Client: A tyrosine on a strand is the only aromatic residue at this site on my target, an AsnC family transcriptional regulator from Actinomycetes.

The target sequence is: MEEAVGSGGPVTGGAWTFLSNHAHVLLCLADDPDQTLPVIAGRVGVTSRAVQLIMVDLIAGGYVERTKVGRRNHYRVNRDGLLRHPLEAGHRVGELIAALGSGGRDPGQGAVGGGDLGELPDQA

My starting design, an 88-residue minibinder, is: SALLEKRRRVARDYFDFFIDVMLASLAAERPGASSAELAALITDDDARDSVAYARDHLLRKGLPMAQEIADVVEEEFYRLFREWRRSQ

How do they fit together?

Consultant: All structures and binding effects here are predicted by computation, so none should be taken as a laboratory result. That tyrosine is target Y75, and with L37, Q52, M55, V56, I59 and R66 it surrounds F17 on the binder's first helix. From the same helix, D13 and D16 form salt bridges with target R66. The binder's third helix sets Y53 against target R49, and H57 and K61 against target D57.

Client: What does V21D do to the starting design?

Consultant: It brings a large predicted gain. On the first helix, valine rests against target L37, S48 and Q52, whereas aspartate hydrogen-bonds to S48 and Q52. A carboxylate probably suits these polar neighbours, whose hydrogen bonds valine cannot accept. The binder also shifts, and its D20 picks up a salt bridge with target K68. This variant becomes the current lead.

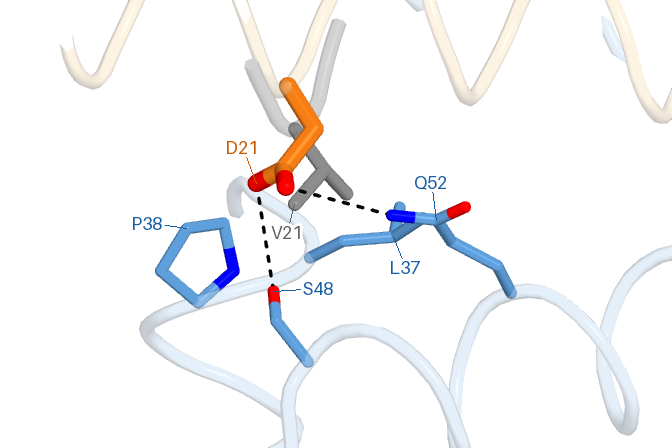
V21D is shown with the old side chain in gray, the new one in orange, and target L37, P38, S48 and Q52 in blue. Dashes in these pictures mark polar contacts in a single prediction; the text goes by what most predictions agree on, which may be fewer bonds.

Client: What if I add D13T+Y53L?

Consultant: The result is a large predicted loss. Threonine at binder position 13 touches target I59 and A60 but gives up the salt bridge to R66. The new leucine keeps tyrosine's contact with target R49 and adds target L53. The binder moves, and its Y14 and F17 each lose some packing. The missing charge may matter, but either change could be responsible.

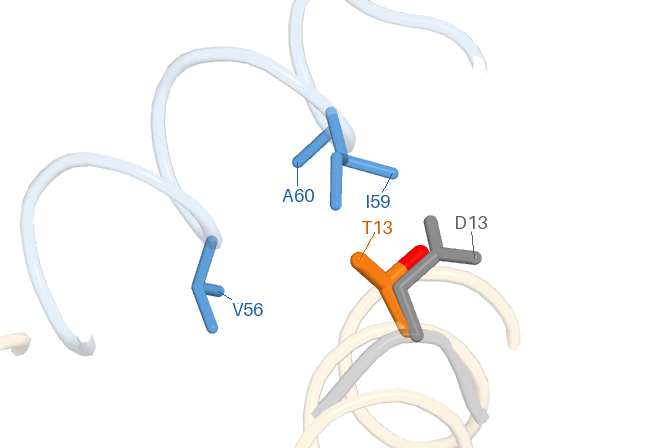
D13T is shown near target V56, I59 and A60, with the old binder laid onto the new pose.

Client: How does F17Q+D20E compare with the current lead?

Consultant: It is a large predicted loss, with no reliable placement of the binder. Glutamine puts a polar amide where the ring fills a largely hydrophobic pocket. Glutamate keeps the charge of binder D20 but lengthens a side chain that already reaches target K68 and N73. Both are plausible costs.

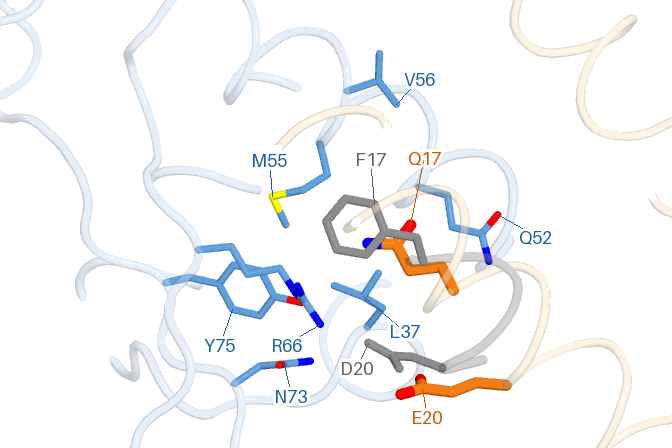
F17Q+D20E is shown with target L37, Q52, M55, V56, R66, N73 and Y75.

Client: And V10A+D20S, both on the first helix?

Consultant: That pair gives a large predicted loss. Serine only grazes target N73, losing aspartate's hydrogen bond there and its salt bridge to K68. Binder position 10 makes only faint contact before or after. As the pose shifts, binder H57 also lets go of target D57. I suspect the serine more, though neither change is tested alone.

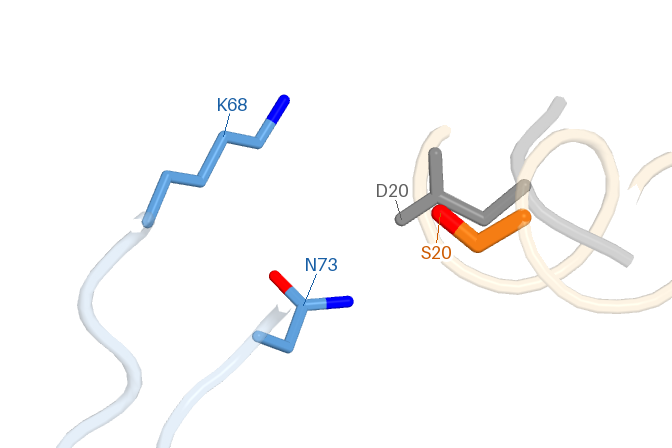
D20S is shown beside target K68 and N73.

Client: What about D21T alone?

Consultant: A large loss is predicted, and the binder's position becomes uncertain. Threonine has a hydroxyl, but it is neutral and branched like valine. It presumably cannot reproduce aspartate's hydrogen bonds to target S48 and Q52.

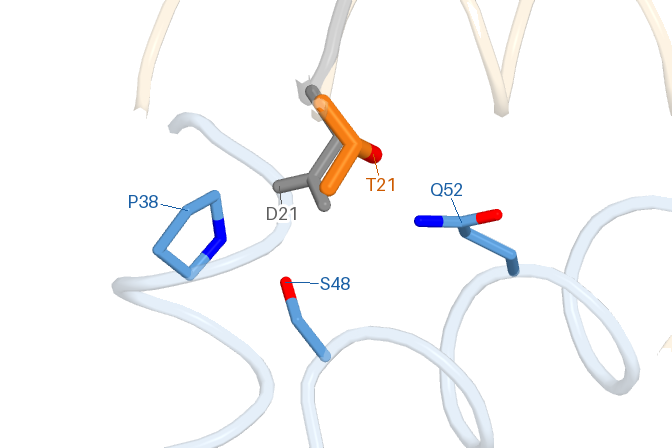
D21T is shown near target P38, S48 and Q52, with the variant laid onto the earlier design's pose.

Client: And D21S?

Consultant: This too is a large predicted loss. In a shifted pose, serine brushes target L37 and P38, and the hydrogen bonds to S48 and Q52 are gone. With valine, threonine and serine all well behind aspartate, polarity alone seems insufficient. The position probably needs the carboxylate's reach, its charge or both.

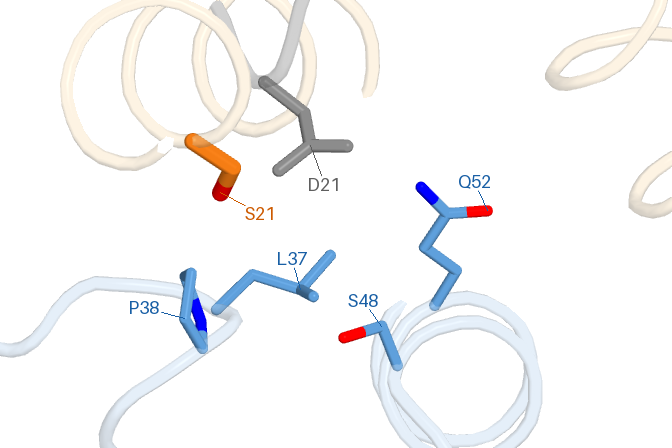
D21S is shown among target L37, P38, S48 and Q52.

Client: Where does D13F+K61N land?

Consultant: Far behind the current lead, a large predicted loss. Phenylalanine lies against target V56, I59 and L120 but cannot pair with R66, and asparagine drops lysine's salt bridge to target D57. The binder moves, and its D16 also loses the bridge to R66, although its D20 gains one. The added hydrophobic contact apparently fails to make up for the disrupted charge pairs.

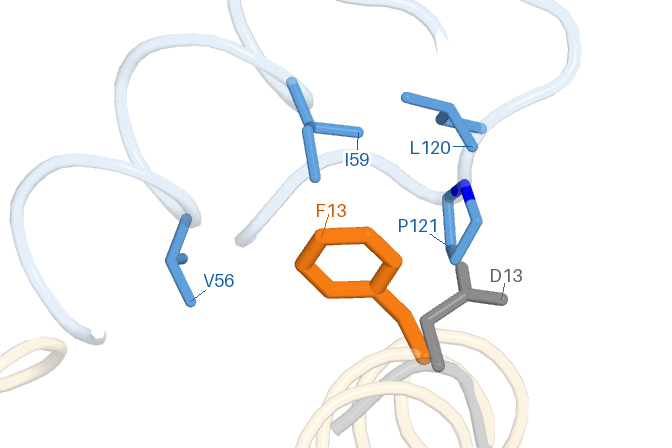
D13F is shown near target V56, I59, L120 and P121, with the old binder laid onto the new pose.

Client: What happens with F17A+Y53Q?

Consultant: The prediction is a large loss, with no dependable structure for the complex. Alanine's methyl group would leave most of the pocket around binder F17 empty, while glutamine removes the ring lying against target R49. The empty pocket is a likely cause, but the effects cannot be separated.

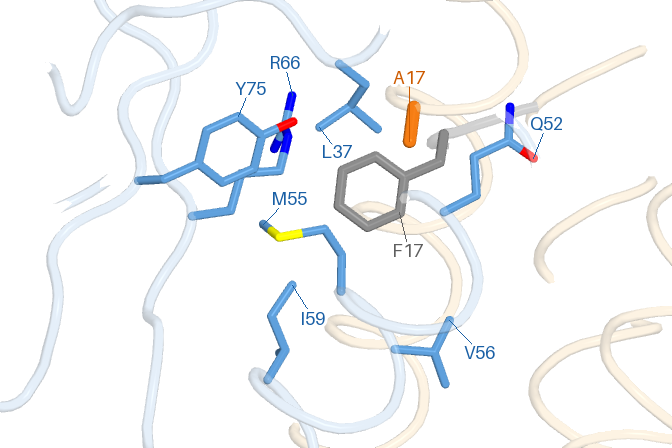
F17A is shown with target L37, Q52, M55, V56, I59, R66 and Y75.

Client: How about F17M+F18E?

Consultant: Again there is a large predicted loss, and no trustworthy pose. Methionine is hydrophobic but flexible, without a ring's flat face. Binder F18 only skims target Q52, so glutamate there might instead disturb the binder's own packing, though that is conjecture.

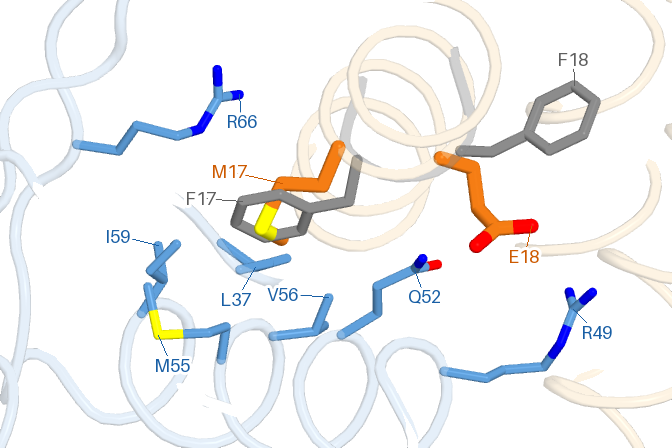
F17M+F18E is laid onto the earlier design's pose, near target L37, R49, Q52, M55, V56, I59 and R66.

Client: What comes of R7Y+Y53F?

Consultant: A predicted gain. Binder R7 has no lasting contact with the target, whereas tyrosine settles against target A60. In the adjusted pose, binder K6 also meets A60 and binder V10 packs against V56 and A60, although F17 leaves V56. Phenylalanine at binder position 53 keeps the contact with target R49. The extra packing along the first helix may explain the gain, but neither change is isolated. Both join V21D in the current lead.

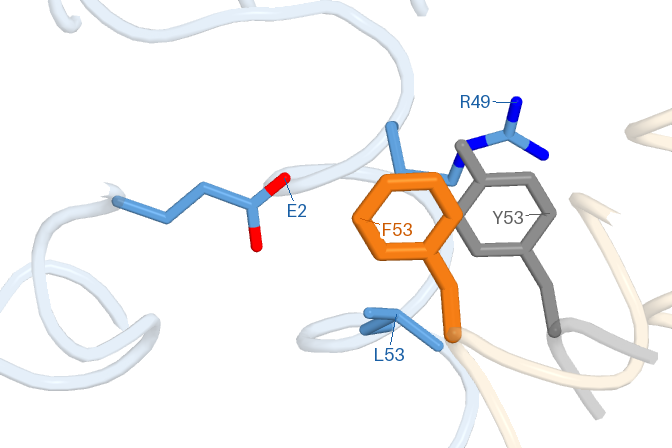
Y53F is shown with target E2, R49 and L53.

Client: From there, what does Y14S+F53V do?

Consultant: It produces a large predicted loss. Binder Y14 spreads across Q52, L53 and V56 on a target helix, while serine hardly reaches V56. Valine still contacts target R49 and adds target L53, but binder H57 loses its hydrogen bond to that leucine's backbone. The contacts point toward the missing ring at position 14, without ruling out the valine.

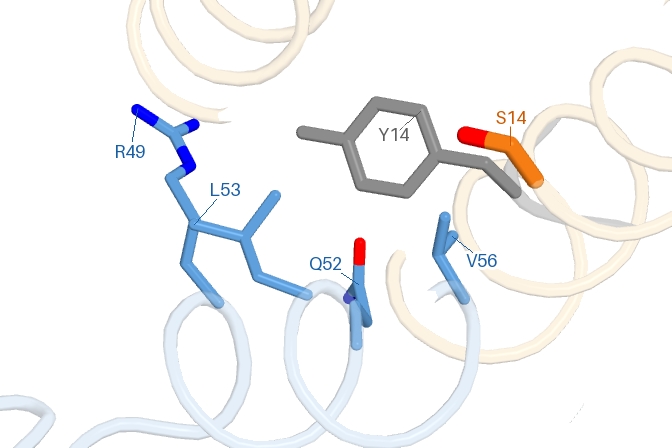
Y14S is shown beside target R49, Q52, L53 and V56.

Client: And F17W?

Consultant: Predicted binding is about the same. Tryptophan keeps the packing against target L37, Q52, M55, I59 and R66, and hydrogen-bonds to Y75. At target I59, binder V10 gains a contact as D13 loses one. The pocket seems to accept a larger aromatic without rewarding it, so the current lead keeps F17.

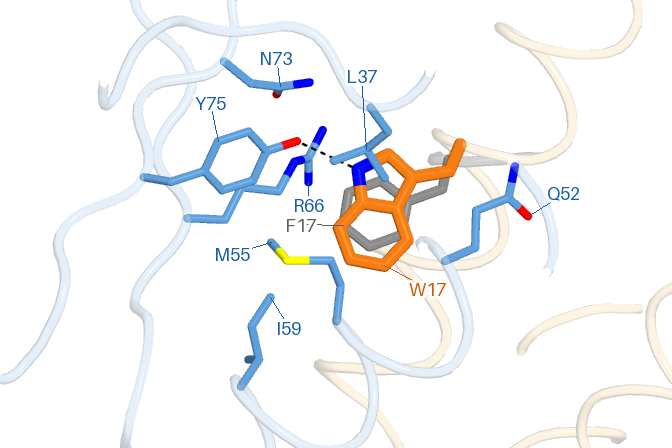
F17W is shown among target L37, Q52, M55, I59, R66, N73 and Y75.

Client: What is the effect of Y14F?

Consultant: Essentially none is predicted. Phenylalanine covers the same target residues, Q52, L53 and V56, suggesting that the ring matters more than the hydroxyl. Binder D20 loses its salt bridge to target K68 at no evident cost, so that pairing may be dispensable. Y14 stays.

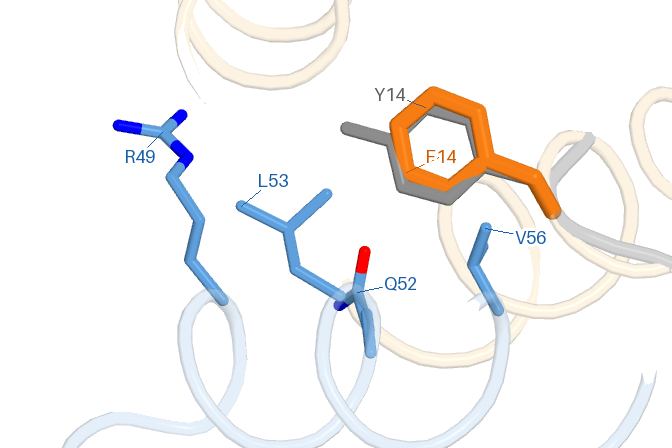
Y14F is shown with target R49, Q52, L53 and V56.

Client: How does F53Y+H57V fare, on the third helix?

Consultant: It suffers a large predicted loss. Binder H57 touches target V5, L53 and D57, hydrogen-bonding to D57 and the backbone of L53. Valine retains only the packing on that leucine. Tyrosine contacts target R49, A50 and L53, but the binder shifts, and its K6, Y7 and V10 lose interactions with target A60. Since an earlier lead carries Y53, losing histidine is the likelier cause, though tyrosine may contribute.

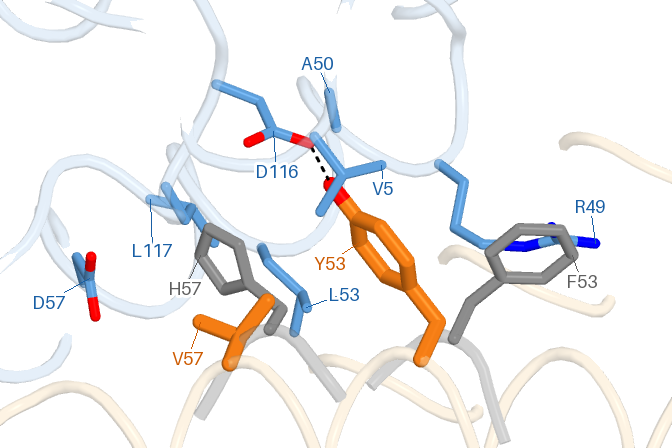
F53Y+H57V is shown with target V5, R49, A50, L53, D57, D116 and L117.

Client: What about D16K+F17L?

Consultant: Together they give a large predicted loss. Lysine replaces a salt bridge to target R66 with a like charge that scarcely touches it. Leucine reaches target M55, R66 and Y75 but misses L37, Q52 and I59. In the altered pose, binder D13 also loses its bridge to R66, while D20 gains one. Charge repulsion and an underfilled pocket could both play a part.

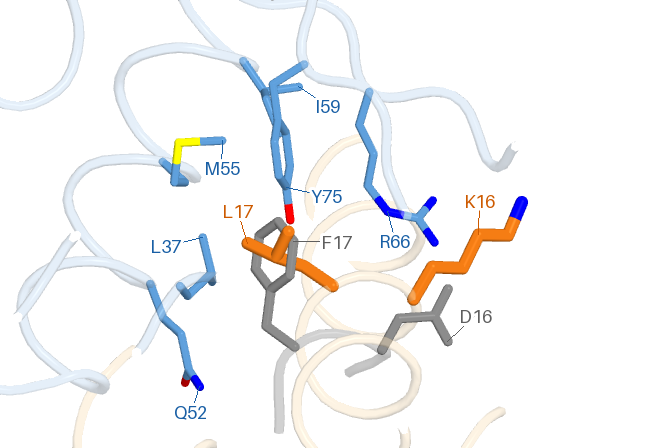
D16K+F17L is shown near target L37, Q52, M55, I59, R66 and Y75.

Client: And K61L?

Consultant: It comes out roughly level in the predictions, so K61 stays. Leucine gives up the salt bridge to target D57 and makes only glancing contact, and binder H57 loses its hydrogen bond to the backbone of target L53. Neither interaction appears essential. That hints that the D13F+K61N loss owes more to position 13, though the replacement and the background differ.

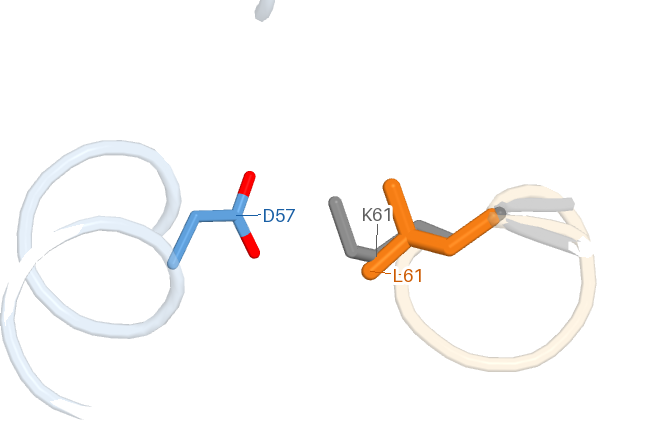
K61L is shown beside target D57.

Client: Which design is best overall?

Consultant: The one carrying R7Y+V21D+Y53F, a large predicted gain over the start, with a confidently modelled interface.

Its sequence is: SALLEKYRRVARDYFDFFIDDMLASLAAERPGASSAELAALITDDDARDSVAFARDHLLRKGLPMAQEIADVVEEEFYRLFREWRRSQ

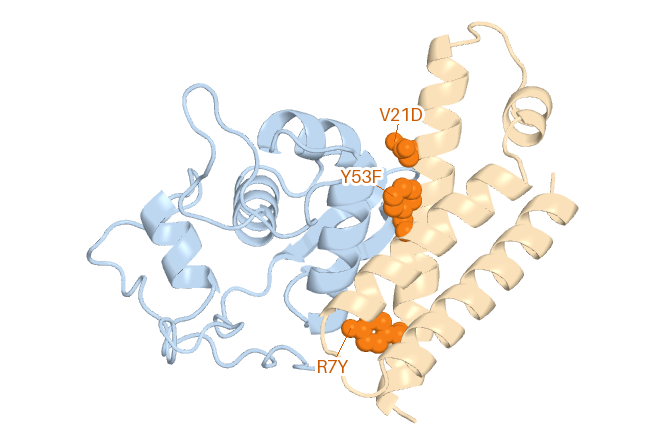
The final complex is shown with the target in pale blue, the binder in pale orange, and the side chains that differ from the start as orange spheres.

Client: So what does this target want from a binder?

Consultant: The predictions favor a first helix that combines aromatic rings with acids. Binder position 17 takes phenylalanine or tryptophan in the pocket beside target Y75, and position 14 takes tyrosine or phenylalanine. Aspartate at 21 has the clearest support from single changes, although its hydrogen bonds to target S48 and Q52 are not among the final design's modelled contacts. Aspartates at binder 13, 16 and 20 complement target R66 and K68, while binder Y7 and V10 extend the packing to target A60.

On the third helix, the predictions favor phenylalanine at 53 against target R49 and histidine at 57 against target D57, while position 61 tolerates leucine. They disfavor valine, serine or threonine at binder 21. On the less certain evidence of paired changes, they also argue against removing the rings at 14 and 17, replacing the aspartates at 13, 16 and 20, or trading the histidine at 57 for valine.